User: Which surface of the target does this nanobody cover?

Advisor: It covers a patch of a DUF7344 domain-containing protein from Halobacteria, formed by two helical stretches, their adjoining loops and a bit of strand. Every structure and binding outcome here is computed, with none measured in an experiment.

User: These are the sequences, numbered sequentially rather than by an antibody scheme.

Target: MTQQQLYPREIDDLLNLIANHRRRSVLSYFRDSTADVTSVSTLANEISDQCPGDAERVARQLHHSALPRLADAGVVDYDARSNVVQYRGHTELEILLDGIADL

Starting nanobody: QVQLVESGGGSVQAGGSLRLSCAASGNISSIYVVGWFRQAPGKEREGVAALDLKRGKAYYADSVKGRFTVSLDNAKNTVYLQMNSLKPEDTALYYCAAAVYPLGGRRFRPDVYNYWGQGTQVTVSA

A model of the two together, with the target as the first chain:
Amino acid sequence: MTQQQLYPREIDDLLNLIANHRRRSVLSYFRDSTADVTSVSTLANEISDQCPGDAERVARQLHHSALPRLADAGVVDYDARSNVVQYRGHTELEILLDGIADL
Amino acid sequence: QVQLVESGGGSVQAGGSLRLSCAASGNISSIYVVGWFRQAPGKEREGVAALDLKRGKAYYADSVKGRFTVSLDNAKNTVYLQMNSLKPEDTALYYCAAAVYPLGGRRFRPDVYNYWGQGTQVTVSA
Repeated sequence: MTQQQLYPREIDDLLNLIANHRRRSVLSYFRDSTADVTSVSTLANEISDQCPGDAERVARQLHHSALPRLADAGVVDYDARSNVVQYRGHTELEILLDGIADL
Repeated sequence: QVQLVESGGGSVQAGGSLRLSCAASGNISSIYVVGWFRQAPGKEREGVAALDLKRGKAYYADSVKGRFTVSLDNAKNTVYLQMNSLKPEDTALYYCAAAVYPLGGRRFRPDVYNYWGQGTQVTVSA
């Protein structure tokens, strides 16, 4: 078997991760990227068209909310001191994101 | 289970072209991503290009962008790497690899791919 079955609580957690527009924008950025490392400023600039506010406001929201939440889930490594974001990936989350990409 | 066989390698002079083939067999409907990697003597294996088969989108390393093109022939279950304007630094053993999950920004990381071919040698002389 190439995939594990998920328990209901795990499915709820995955759905909650993608329920936020800013977190989806971060995931979509990495989905389309050729690199798994970026800076918070580059990320904010690249997703600012999809988010309310200018790039500086998006960067603050990434720093305070979206990136810590994704890091807690193991989806990224986020170093707030250096402002480096490394994408670790999450197979089930990426499958879910692909499933909603056309909505 | 997926089997991958590369072909099309060879020797060319700088400025020349080659087309590599990656023929897939077995449970090919499970493949999400096909990646092309290369390894020169004494160096680590590096990602060159990738094709997301579900979205139909291609990705390239900066060192090959504009010179290499990846494409799919569904009828033959074969992914191609067209390599143009070849340089001596493109000399390497080229591998195709397949992943059965979406990879996102990890497409150029060898350790996330499930299946590998045996490789085909490309040699570009000055």

What does Y59W/Y101S do?

Advisor: The binder's Tyr59, in CDR2, rests on target Asp32 and Thr34, and Tyr101, in CDR3, on target Thr91. The modelled interaction gets much stronger, and this variant becomes the parent sequence. Trp59 hydrogen-bonds to the Asp32 backbone, while Ser101 keeps the Thr91 contact and hydrogen-bonds to target Glu94. A small polar residue may seat CDR3 better, though either substitution could be responsible.

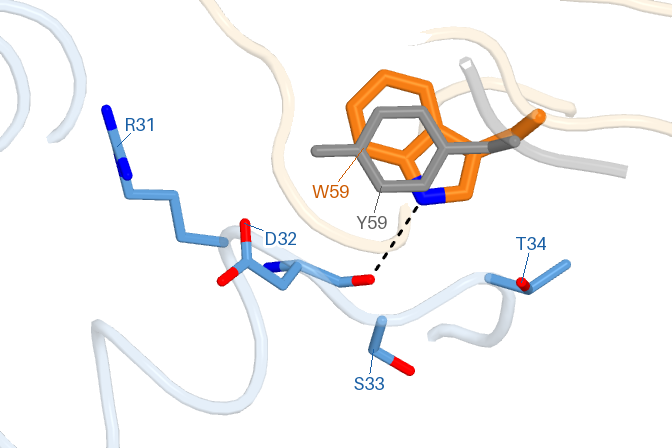
Y59W beside target Asp32 and Thr34, with the old side chain gray, the new one orange and target residues blue. The close-ups each come from a single predicted structure, whose polar contacts are dashed; the text follows the consensus of the predictions, so the two can differ.

User: What about S101N/R106E?

Advisor: Ser101 contacts target Thr91 and Glu94. Arg106, also in CDR3, lies along target Tyr87 to Gly89 and forms a salt bridge with Glu94. The predicted loss is large, and no reliable pose emerges. Reversing the charge beside Glu94 plausibly turns attraction into repulsion.

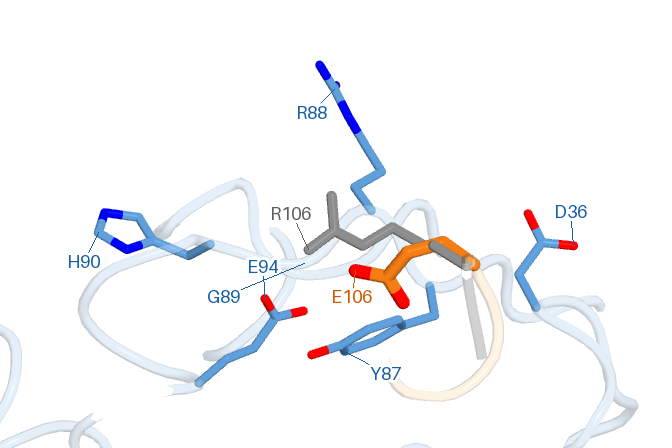
R106E, overlaid on the parent pose, near target Tyr87, Arg88 and Glu94.

User: And P102F/G104T?

Advisor: In CDR3, Pro102 sits against target Glu94, Ile95 and Asp98, while Gly104 only grazes the area around target Phe30, Arg31 and Glu94. The pair is computed to be highly unfavorable. The binder's placement becomes uncertain, perhaps because losing proline's rigidity or adding a branched threonine reshapes the loop.

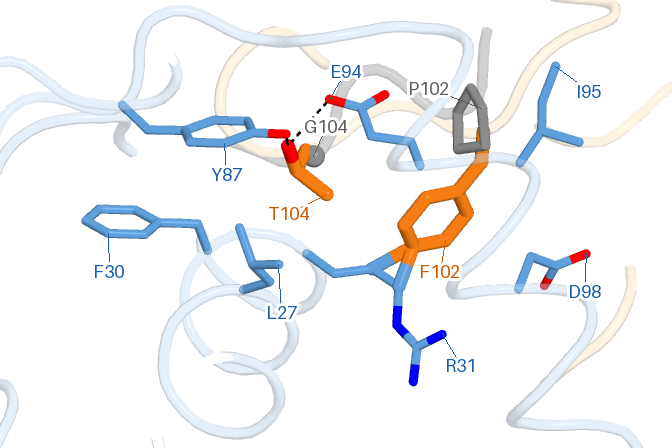
P102F and G104T with target Phe30, Arg31, Glu94 and Ile95.

User: How does Y32R/V100L fare?

Advisor: The binder's Tyr32, in CDR1, leans on target Ile95, and Val100, in CDR3, hardly reaches Thr91 and Ile95. This is a predicted gain, and both substitutions carry forward. Arg32 forms a salt bridge with target Asp98, as does binder Lys54, while Leu100 makes no lasting contact. Charge pairing probably outweighs Arg32's closeness to target Arg31 and the loss of Ser101's bond to Glu94.

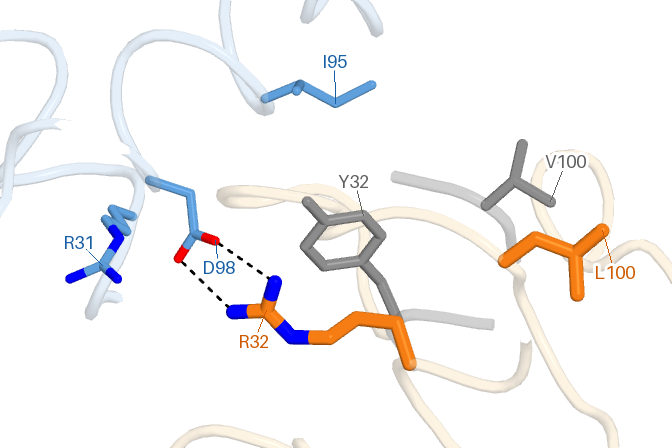
Y32R and V100L with target Arg31, Ile95 and Asp98.

User: What happens with G104Y/F108E?

Advisor: Gly104 still only skims the target, and Phe108, in CDR3, rests on target Thr34. The modelled interaction gets far weaker, with no dependable pose. Glu108 may be unwelcome near the acidic target loop carrying Asp32 and Asp36, so this says little about tyrosine alone.

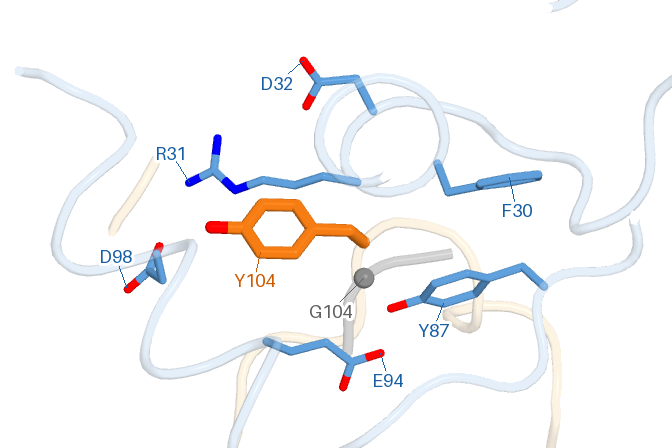
G104Y, overlaid on the parent pose, among target Phe30, Arg31 and Glu94.

User: What does R32N/R55V give?

Advisor: Binder Arg32 pairs with target Asp98. Arg55, in CDR2, lies against target Arg31 and pairs with target Asp32. The result is a large predicted loss, and the complex has no trustworthy arrangement. Giving up these salt bridges likely costs more than is saved by easing repulsion from Arg31.

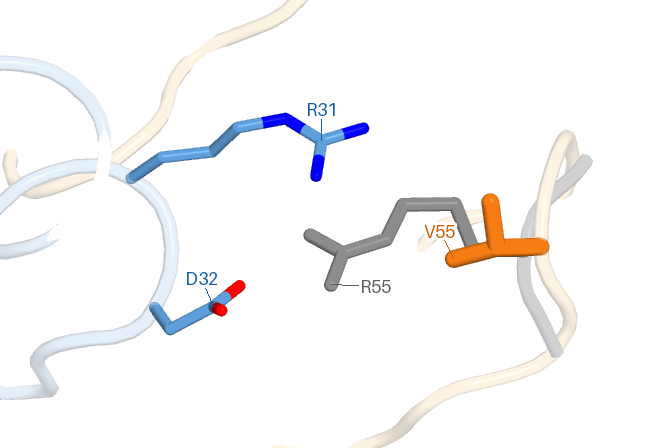
R55V, overlaid on the parent pose, beside target Arg31 and Asp32.

User: And K54V/L103G?

Advisor: Lys54, in CDR2, forms a salt bridge with target Asp98, and Leu103, in CDR3, brushes target Tyr87 and Glu94. The modelled interaction gets much weaker. Val54 has no stable contact, and binder Pro102 loses Asp98, although the Gly103 backbone hydrogen-bonds to Glu94. The lost charge may matter, or glycine may loosen the loop.

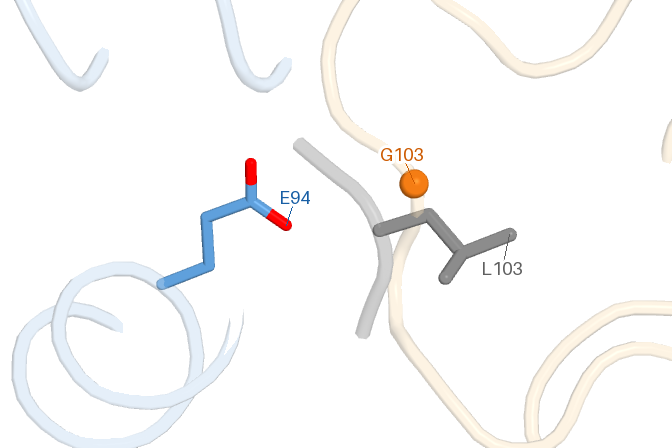
L103G next to target Glu94.

User: How about S101D/R106F?

Advisor: In this parent, Ser101 touches target Ile95, while Arg106 contacts Tyr87 and Gly89, hydrogen-bonds to Thr91 and pairs with Glu94. The variant is computed to be strongly unfavorable and lacks a clear pose. Adding a negative charge and removing a positive one probably both work against approaching Glu94.

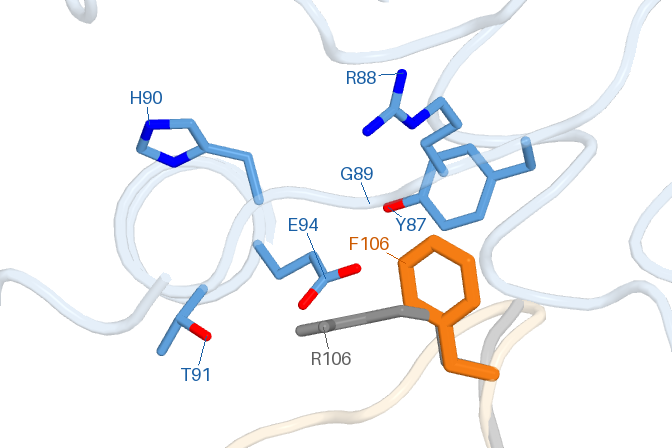
R106F, overlaid on the parent pose, near target Tyr87, Thr91 and Glu94.

User: What comes of L103K/R106Y?

Advisor: Leu103 has only glancing contact with target Tyr87 and Glu94, and Arg106 bridges to Glu94. A large predicted loss follows, with the docking unresolved. A nearby lysine apparently cannot stand in for the arginine, though it might do harm of its own.

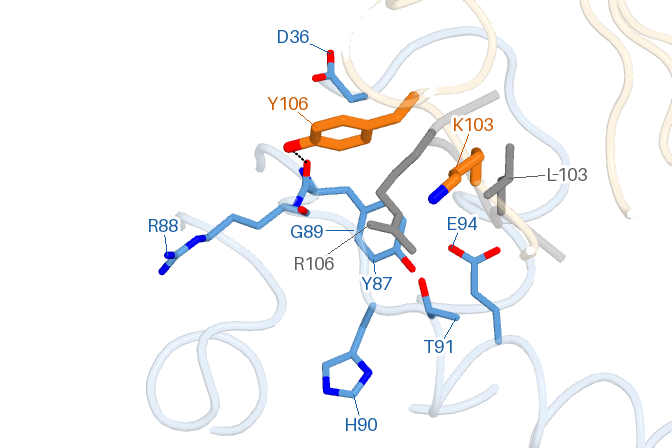
L103K and R106Y with target Tyr87, Thr91 and Glu94.

User: What about P102N/R107Y?

Advisor: Pro102 rests on target Ile95 and Asp98, and Arg107, in CDR3, hydrogen-bonds to the backbone of target Arg31 and Ser33. The modelled interaction gets far weaker, and no convincing pose remains. Asparagine lacks proline's nonpolar ring, and tyrosine is unlikely to reproduce arginine's hydrogen bonding.

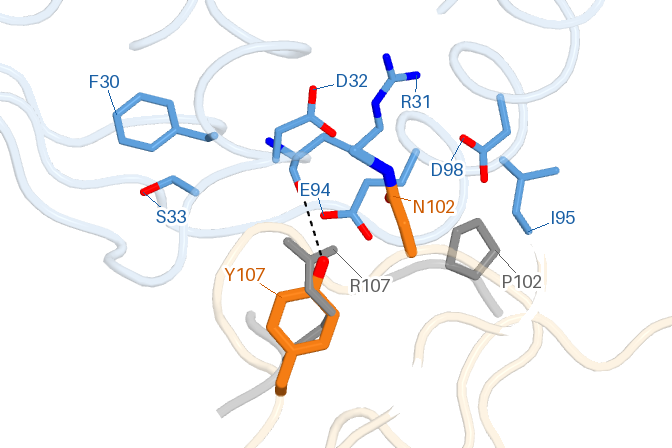
P102N and R107Y with target Arg31, Ser33, Ile95 and Asp98.

User: And R32Y/G105L?

Advisor: Binder Arg32 pairs with target Asp98, and Gly105, in CDR3, makes a backbone-to-backbone hydrogen bond with target Phe30. This is computed to be very unfavorable, leaving the placement in doubt. Earlier parents accommodate Tyr32, so suspicion falls on leucine crowding the close backbone approach.

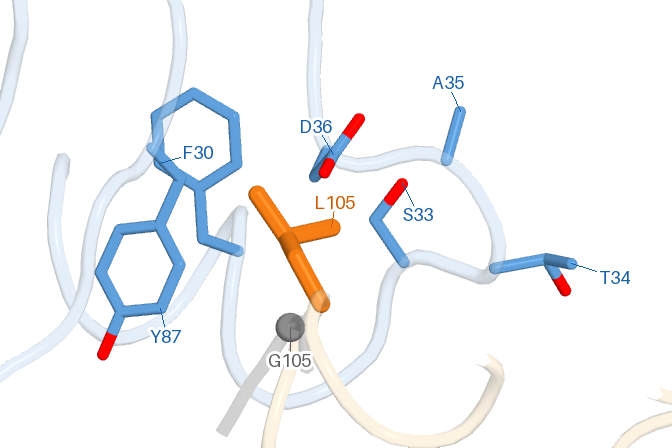
G105L, overlaid on the parent pose, near target Phe30, Ser33 and Asp36.

User: How does R32K/P102R turn out?

Advisor: Binder Arg32 and Pro102 both meet target Asp98, and the proline also touches Ile95. The predicted loss is large, without a reliable pose. Lysine preserves the charge, so replacing proline is the likelier cause, though it is never tested alone.

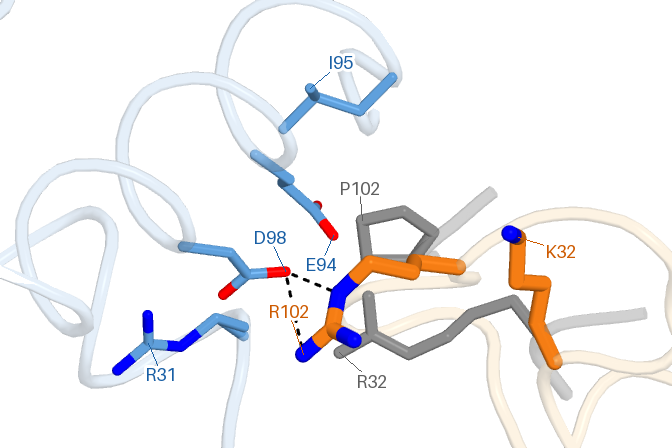
R32K and P102R with target Arg31, Glu94, Ile95 and Asp98.

User: What does R55L/G105D do?

Advisor: Arg55 forms a salt bridge with target Asp32, and Gly105 bonds to the Phe30 backbone. The modelled interaction gets much weaker, and the binder finds no settled position. Leucine cannot pair with Asp32, while aspartate probably brings both crowding and repulsion near target Asp36.

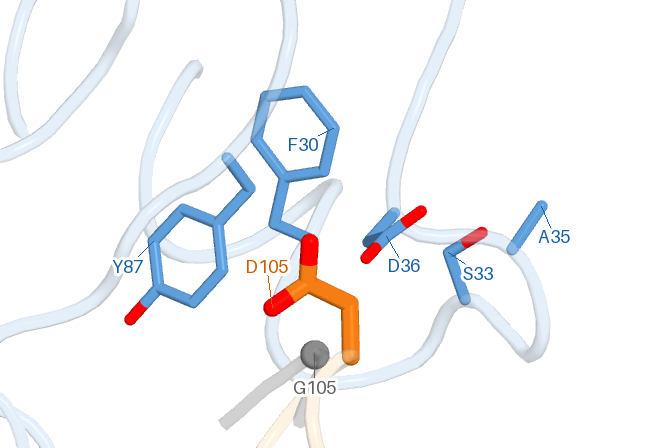
G105D, overlaid on the parent pose, near target Phe30, Ser33 and Asp36.

User: What about W59Y/G104W?

Advisor: Trp59 lies on target Asp32 and Thr34 and bonds to the Asp32 backbone, while Gly104 scarcely contacts Phe30, Arg31, Tyr87 and Glu94. The pair is computed to be favorable and becomes the parent sequence. Tyr59 hydrogen-bonds to Asp32. Trp104 nestles among target Leu27, Phe30, Arg31, Glu94, Leu97 and Asp98, and its backbone bonds to Glu94. Ser101 now hydrogen-bonds to Thr91, while Lys54 loses its salt bridge.

Filling this partly nonpolar hollow between the helices likely drives the gain. The earlier threonine and tyrosine may fit it less well, or their partner substitutions may explain those losses.

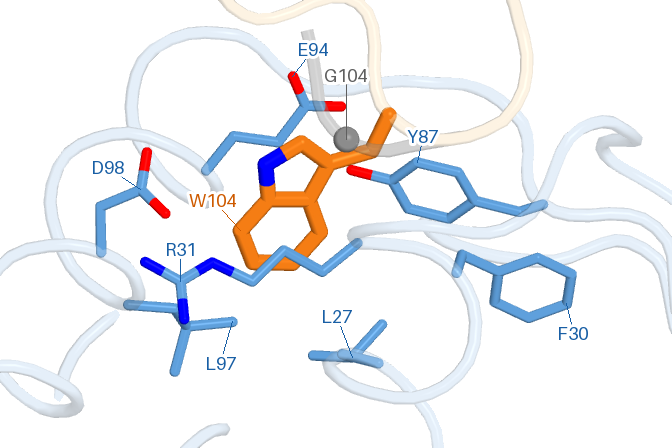
G104W among target Leu27, Phe30, Arg31, Glu94, Leu97 and Asp98.

User: And Y59W/S101I?

Advisor: Tyr59 hydrogen-bonds to target Asp32, and Ser101 to target Thr91. This brings a large predicted loss. Trp59 regains its earlier contacts, but Ile101 touches Thr91 without a hydrogen bond, Pro102 leaves Ile95 and Trp104 leaves Phe30. Since Trp59 serves in earlier parents, branched isoleucine displacing CDR3 is the more plausible cause.

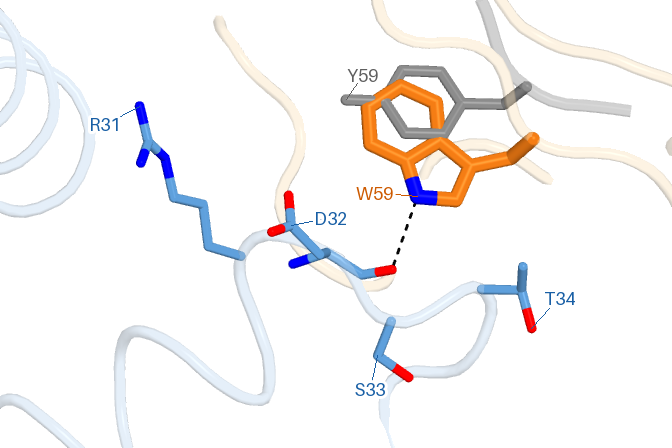
Y59W beside target Asp32, Ser33 and Thr34.

User: How does Y59T/L103I fare?

Advisor: Tyr59 rests against and bonds to target Asp32, and the Leu103 backbone bonds to target Glu94. The modelled interaction gets weaker. Thr59 hardly reaches the target. Ile103 keeps its backbone bond, but Trp104 loses its own along with the Phe30 contact, and Ser101 no longer bonds to Thr91. Threonine seems too short, and isoleucine may nudge the loop.

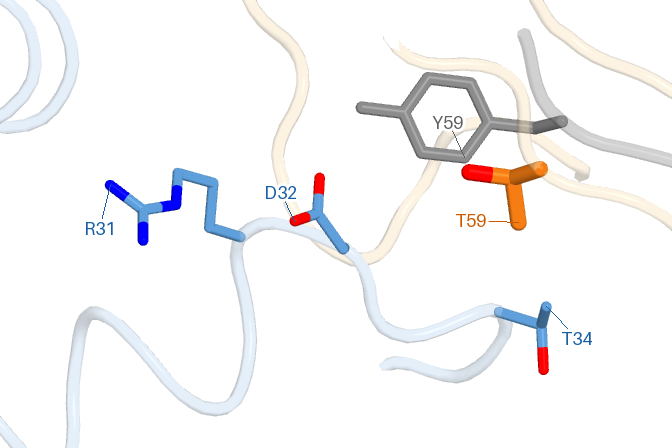
Y59T near target Arg31, Asp32 and Thr34.

User: Which design is best overall?

Advisor: The W59Y/G104W variant, which differs from the start by Y32R/V100L/Y101S/G104W. Its predicted gain over the start is large, and its modelled interface is confident.

Best sequence: QVQLVESGGGSVQAGGSLRLSCAASGNISSIRVVGWFRQAPGKEREGVAALDLKRGKAYYADSVKGRFTVSLDNAKNTVYLQMNSLKPEDTALYYCAAALSPLWGRRFRPDVYNYWGQGTQVTVSA

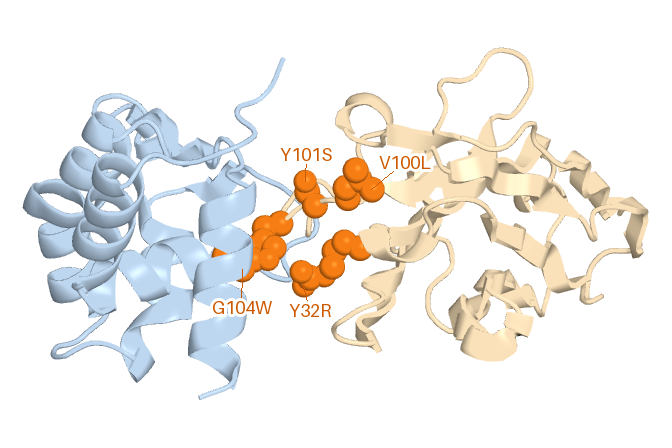
The whole complex, with the target pale blue, the binder pale orange and side chains that differ from the start as orange spheres.

User: What does this target want from a binder?

Advisor: The predictions favor a CDR3 that puts tryptophan at 104, between the target's helices, with a small polar serine at 101, proline at 102 against Ile95, and glycine at 105 for backbone bonds to Phe30 and Asp36. Around that core, they favor arginines facing acidic residues: binder 32 with target Asp98, 55 with Asp32, 106 with Glu94 and 109 with Asp36. Binder Arg107 holds the target's Arg31 backbone, and an aromatic residue at 59 reaches its Asp32.

They disfavor removing those arginines, adding acidic residues to CDR3, replacing Pro102 or giving position 105 a side chain. Because every variant pairs two substitutions, each single-position preference remains an inference.